The target is a secreted protein from the stripe rust fungus Puccinia striiformis.

Target sequence: MNFSSFSMMLILGLIHCGATYARFPCNNPAYPGPHQATCSRPMKPSDFDPDFPPKKRERWMKSMSIVAPAKPSGGHLTCEHVSIDGHPSEKDKCCKFPKPLEAGNHDNYFNSILATLCYNA

Starting minibinder, 80 residues: GTIIIRFEIPGRILEFTFKVDEKVDEDDIEKFLKKALKKLIKIIKEFIQNEIGKDEDDEEIYEALIEILKILESILMNLD

Predicted complex (target, then binder):
Amino acid sequence: MNFSSFSMMLILGLIHCGATYARFPCNNPAYPGPHQATCSRPMKPSDFDPDFPPKKRERWMKSMSIVAPAKPSGGHLTCEHVSIDGHPSEKDKCCKFPKPLEAGNHDNYFNSILATLCYNA
Amino acid sequence: GTIIIRFEIPGRILEFTFKVDEKVDEDDIEKFLKKALKKLIKIIKEFIQNEIGKDEDDEEIYEALIEILKILESILMNLD
Repeated sequence: MNFSSFSMMLILGLIHCGATYARFPCNNPAYPGPHQATCSRPMKPSDFDPDFPPKKRERWMKSMSIVAPAKPSGGHLTCEHVSIDGHPSEKDKCCKFPKPLEAGNHDNYFNSILATLCYNA
Repeated sequence: GTIIIRFEIPGRILEFTFKVDEKVDEDDIEKFLKKALKKLIKIIKEFIQNEIGKDEDDEEIYEALIEILKILESILMNLD
């Protein structure tokens, strides 16, 4: 019996709980109402048309993020291994968008607007 | 100067009044516009946080105000 079985169950339990529940749900009582579990990353040069002016692109890139819905995994929602238009997700957010993001889609927002619509998970 | 901005949204008219301490200078009108835009953006964000959600019918107003914010932020970014 035993010590090694017990250790394995604890390790699996900790991995499951840590990866799953710490990031979502979106149930912070300071922010009432339904919020969508959302993944985000900063915009990158590849997100702009090639003819977008380079100096303007640099300013806009620093001020904007791309968002996508968190994906289902094992009975929970997660941003782990979520790719948004070719680049990995970097932040977990709980957002009240005017229209919910649809699975498989992404959208972009100014960071200042996201700060109004979202809280960090 | 005092600025009055009126938004006509379906079913509602929203009017915001604010002051900009900057005097309008013909050679520096861009500075005045940047300051006015920053104040307007702040006022709209505060309105969303403080006033939206009191009534179930607020969803159309919320959607309209977010679209307005997107436009205002874009204009401000282009002035830099």

The target site combines helical residues (K56, R59, W60, S63, S112, I113, T116, L117), strand residues Y109 and F110, and a loop from K96 to K99. All structures and binding effects here are computed, not measured. Each round changes the best binder so far, called the reference.

## Round 1: L69->D, M77->S

Binder L69 rests on target I113, and binder M77 on target R59, W60 and F110. With the reference as baseline, the changes lower predicted affinity. No reliable pose emerges, possibly because polar groups replace two hydrophobic contacts.

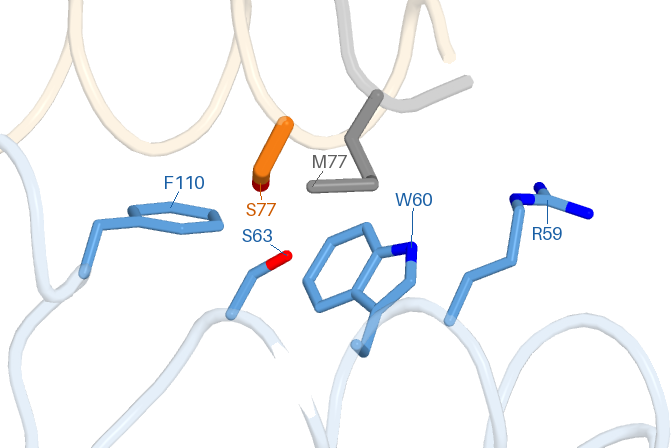
M77->S overlaid on the earlier pose, with the old side chain gray, the new orange, and target R59, W60, S63 and F110 blue. Here and below, any dashes link polar atoms that lie close in one sampled model; the discussion ignores those that don't recur across predictions.

## Round 2: I66->E, M77->R

Binder I66 sits against target P98 and L117, while binder M77 meets target R59, W60 and F110. All told, the variant is predicted to bind more weakly. Its placement is uncertain; charges probably suit these largely nonpolar patches poorly.

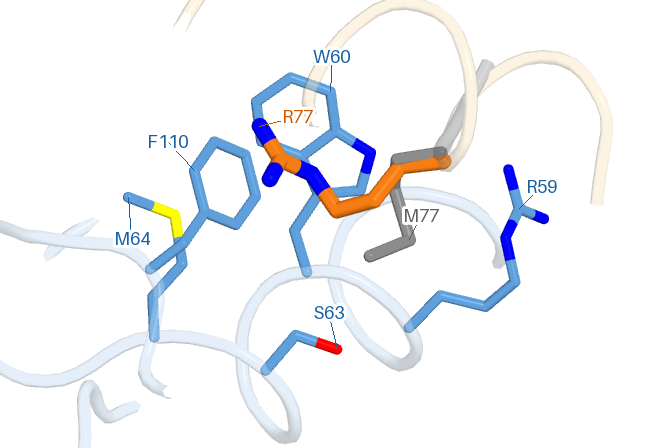
M77->R overlaid on the earlier pose, near target R59, W60 and F110.

## Round 3: K45->R, L69->M

Binder K45 and L69 touch target S112 and I113, respectively. The prediction is no gain, no loss. The arginine hydrogen-bonds to target T116 and the methionine keeps leucine's contact, but binder E63 loses its salt bridge to target K99, perhaps cancelling any benefit.

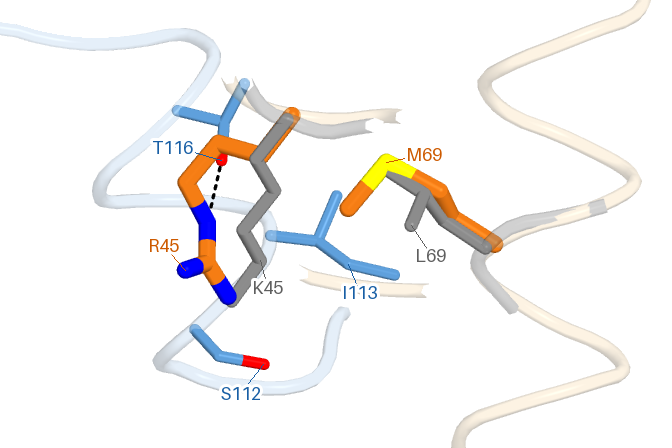
K45->R and L69->M beside target S112, I113 and T116.

## Round 4: Y62->F, D80->N

Binder Y62 contacts target P98 and L117 and hydrogen-bonds to the target K96 backbone; binder D80 grazes target R59. Think of this pair as neutral for predicted binding. Phenylalanine keeps only target P98, and asparagine remains peripheral. New contacts from binder I48 and I52 may compensate.

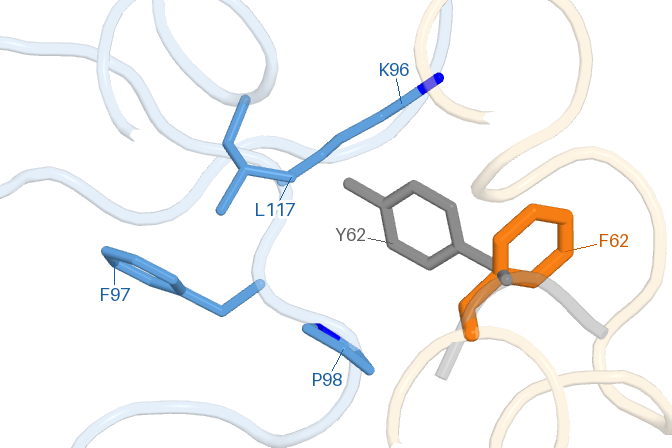
Y62->F beside target K96, F97, P98 and L117.

## Round 5: I66->V, E73->D

Binder I66 meets target P98 and L117; binder E73 touches target F110 and I113 and hydrogen-bonds to target S112. The predictions class this mutant as affinity-reducing. It has no dependable pose, so insufficient reach of the shorter side chains is only a guess.

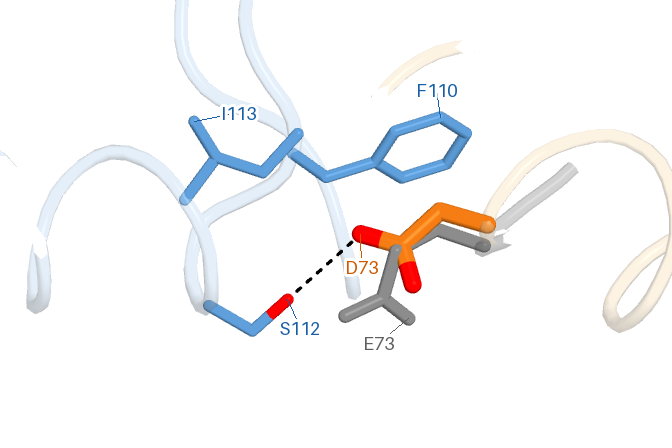
E73->D beside target F110, S112 and I113.

## Round 6: K45->L, E59->P

Binder K45 leans on target S112, while binder E59 has no stable partner. Against the reference, the changes raise predicted affinity, and both carry forward. Leucine touches target S112 and T116, and binder I48 also reaches the latter. Added nonpolar packing may help, though the proline, still without steady contact, could contribute indirectly.

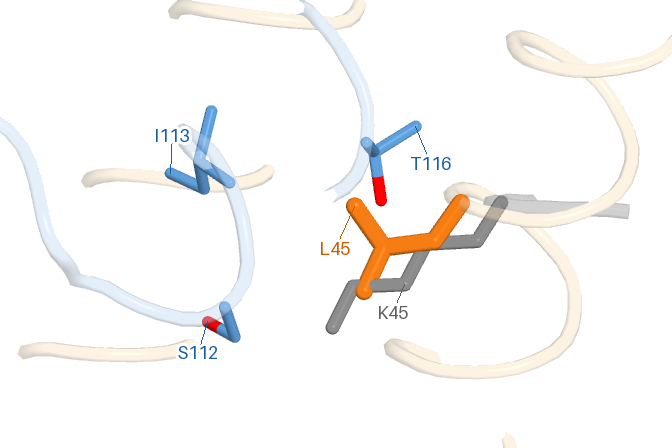
K45->L beside target S112, I113 and T116.

## Round 7: I66->A, N78->W

Binder I66 covers target P98 and L117, and binder N78 hydrogen-bonds to target K56. Overall, the variant is expected to bind far more weakly. It cannot be placed reliably. Alanine may leave a gap, while tryptophan trades a small polar group for bulk.

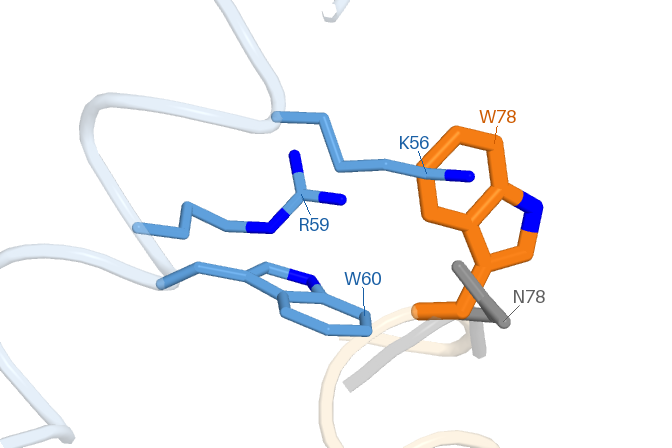
N78->W overlaid on the earlier pose, near target K56, R59 and W60.

## Round 8: L45->F, E63->K

Binder L45 contacts target S112 and T116; binder E63 contacts target P98 and K99. This variant is one to drop, with worse predicted binding. Phenylalanine adds target I113, but lysine loses target K99, plausibly through charge repulsion. Binder I48 also leaves target T116.

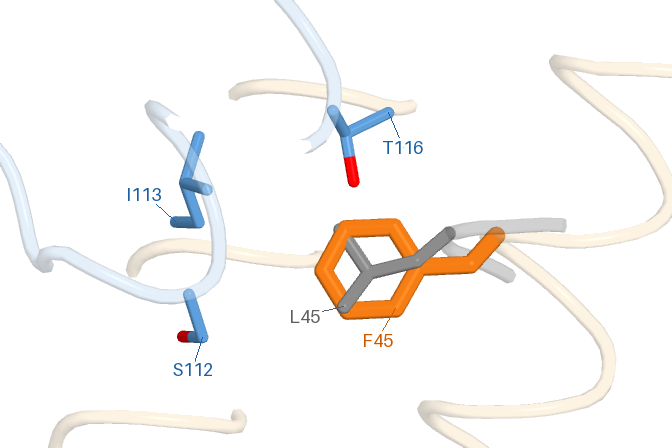
L45->F beside target S112, I113 and T116.

## Round 9: I48->V, E73->P

Binder I48 touches target T116, and binder E73 engages target F110 and S112. Consider this a large downgrade to predicted binding. No trustworthy pose results. Proline cannot supply glutamate's side-chain hydrogen bond and probably distorts the binder's second helix.

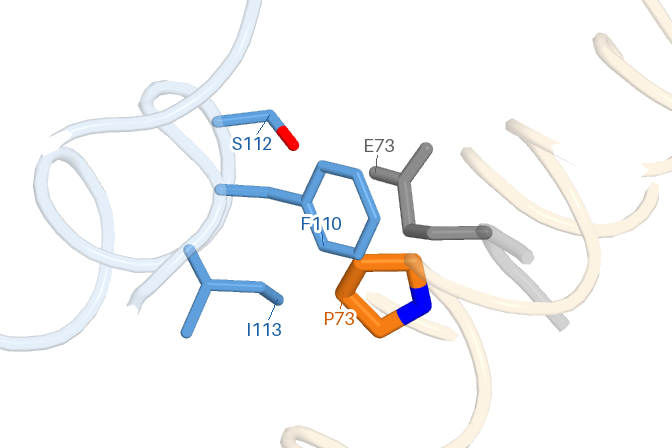
E73->P beside target F110, S112 and I113.

## Round 10: Y62->F, I66->H

Binder Y62 and I66 share target P98 and L117. The computed classification is strongly affinity-reducing. The pose is unresolved, but Y62->F appears tolerated in round 4, making the polar histidine the likelier cause.

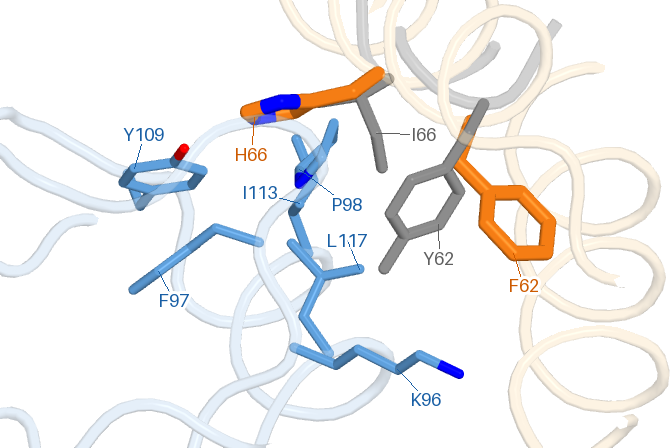
Y62->F and I66->H near target K96, P98, I113 and L117.

## Round 11: I66->F, L69->M

Binder I66 lies on target P98 and L117, and binder L69 on target I113. Relative to the reference, the changes sharply lower predicted affinity. No clear pose forms. Since L69->M appears tolerated in round 3, the ring may be too bulky despite being hydrophobic.

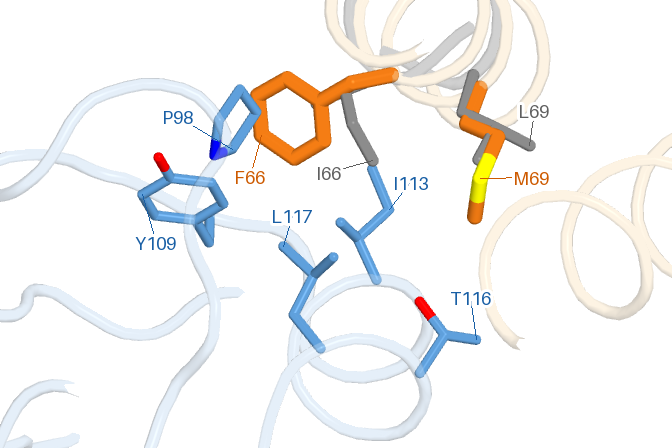
I66->F and L69->M near target P98, I113 and L117.

## Round 12: K70->P, D80->N

Binder K70 rests against target Y109, and binder D80 skims target R59. All told, modelled binding is far weaker. Placement is again uncertain. D80->N belongs to a neutral pair in round 4, so suspicion falls on proline disrupting the second helix.

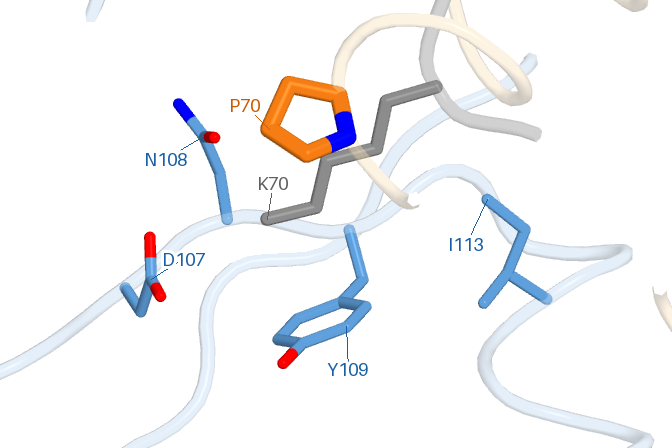
K70->P overlaid on the earlier pose, near target Y109 and I113.

## Round 13: K42->P, M77->L

Binder K42 has no lasting target contact; binder M77 touches target R59, W60 and F110. This variant is a keeper, predicted to bind better, and becomes the reference. Leucine retains the two aromatic partners and may fit them better. Proline gains no steady contact, but the first helix's packing shifts from binder L45 and L48 to I52, so either change could matter.

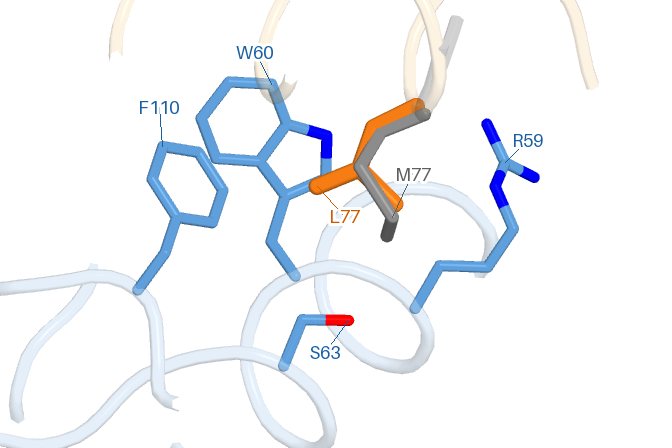
M77->L beside target R59, W60, S63 and F110.

## Round 14: L69->M, E73->D

Binder L69 meets target I113, while binder E73 touches target F110 and hydrogen-bonds to target S112. Think of the pair as a downgrade to predicted binding. These contacts all persist and do not explain it, though rounds 3 and 5 point tentatively to the shorter aspartate.

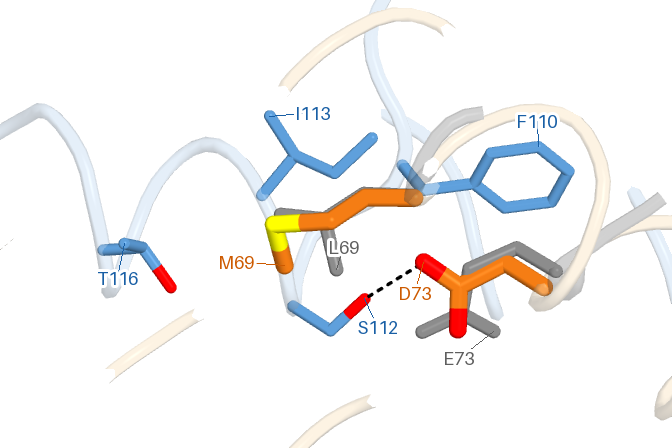
L69->M and E73->D beside target F110, S112, I113 and T116.

## Round 15: I48->L, D57->A

Neither binder I48, in the first helix, nor binder D57, in a loop, now holds a steady target contact. The mutant is classed as strongly affinity-enhancing in prediction, and both changes are kept. Leucine reaches target T116 and L117, and alanine brushes target K96. Binder I52 gains target L117 and a backbone hydrogen bond to target K96. Closer seating of the first helix is a plausible reason, though neither change is tested alone.

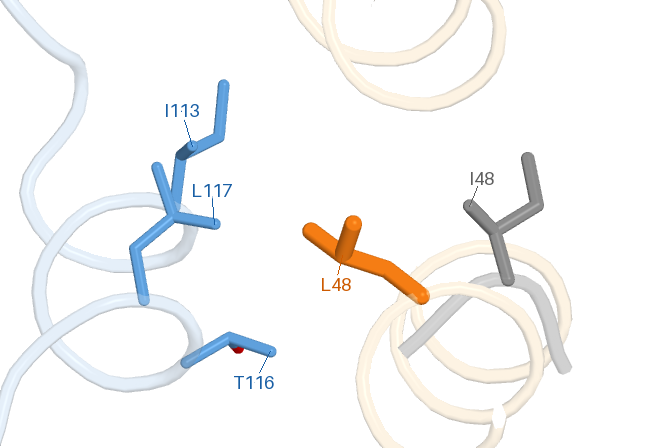
I48->L near target I113, T116 and L117, with the old binder overlaid on the new pose.

## Round 16: I52->A, K70->N

Binder I52 packs against target T116 and L117; binder K70 only grazes target Y109, F110 and I113. With the reference as baseline, predicted affinity falls. Alanine keeps the backbone hydrogen bond to target K96 but loses the packing, probably the main cost, as asparagine's contacts remain marginal.

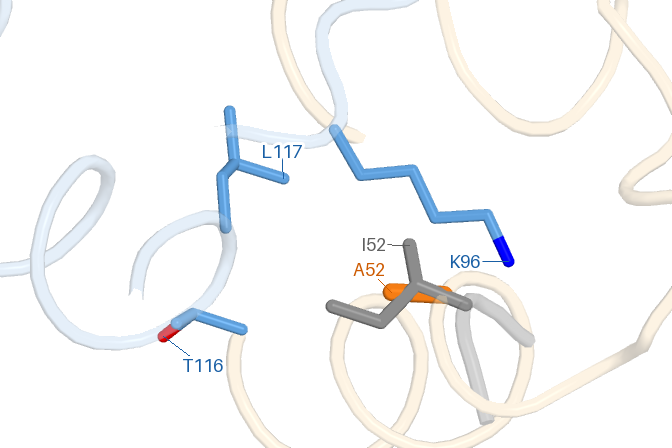
I52->A beside target K96, T116 and L117.

## What the target wants

The best design comes from round 15 and carries K42->P, K45->L, I48->L, D57->A, E59->P and M77->L. It has a confidently modelled interface and far better predicted binding than the start.

Final sequence: GTIIIRFEIPGRILEFTFKVDEKVDEDDIEKFLKKALKKLIPIILEFLQNEIGKDEADPEIYEALIEILKILESILLNLD

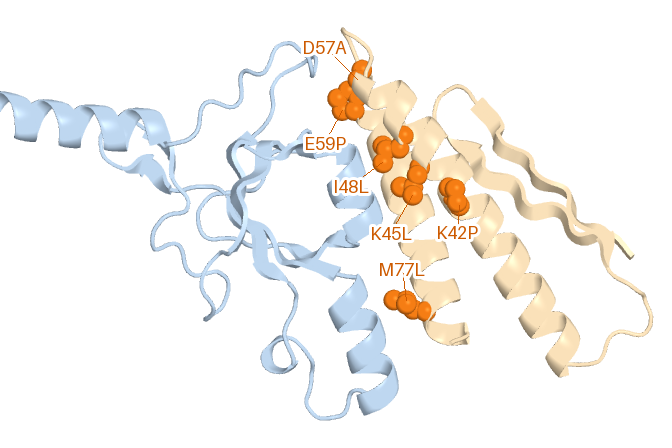
The final complex, with the target pale blue, the binder pale orange and changed side chains as orange spheres.

The predictions favor aliphatic side chains on both binder helices. On the first, binder L45, L48 and I52 together cover target S112, T116 and L117. On the second, binder I66 spans target P98, I113 and L117, binder L69 meets target I113, and binder L77 meets target W60 and F110.

Around this core, the favored design keeps an aromatic ring at binder position 62 against the target loop, glutamate at binder 63 for target K99, and glutamate at binder 73 for target F110 and S112. Binder N78 hydrogen-bonds to target K56.

The predictions argue against replacing binder I66, shortening binder I52 or E73, reversing the charge at binder 63, making binder 69 or 77 polar, or placing proline at binder 70 or 73. Proline is accommodated at binder 42 and 59. Because every round pairs two changes, these single-position preferences remain inferences.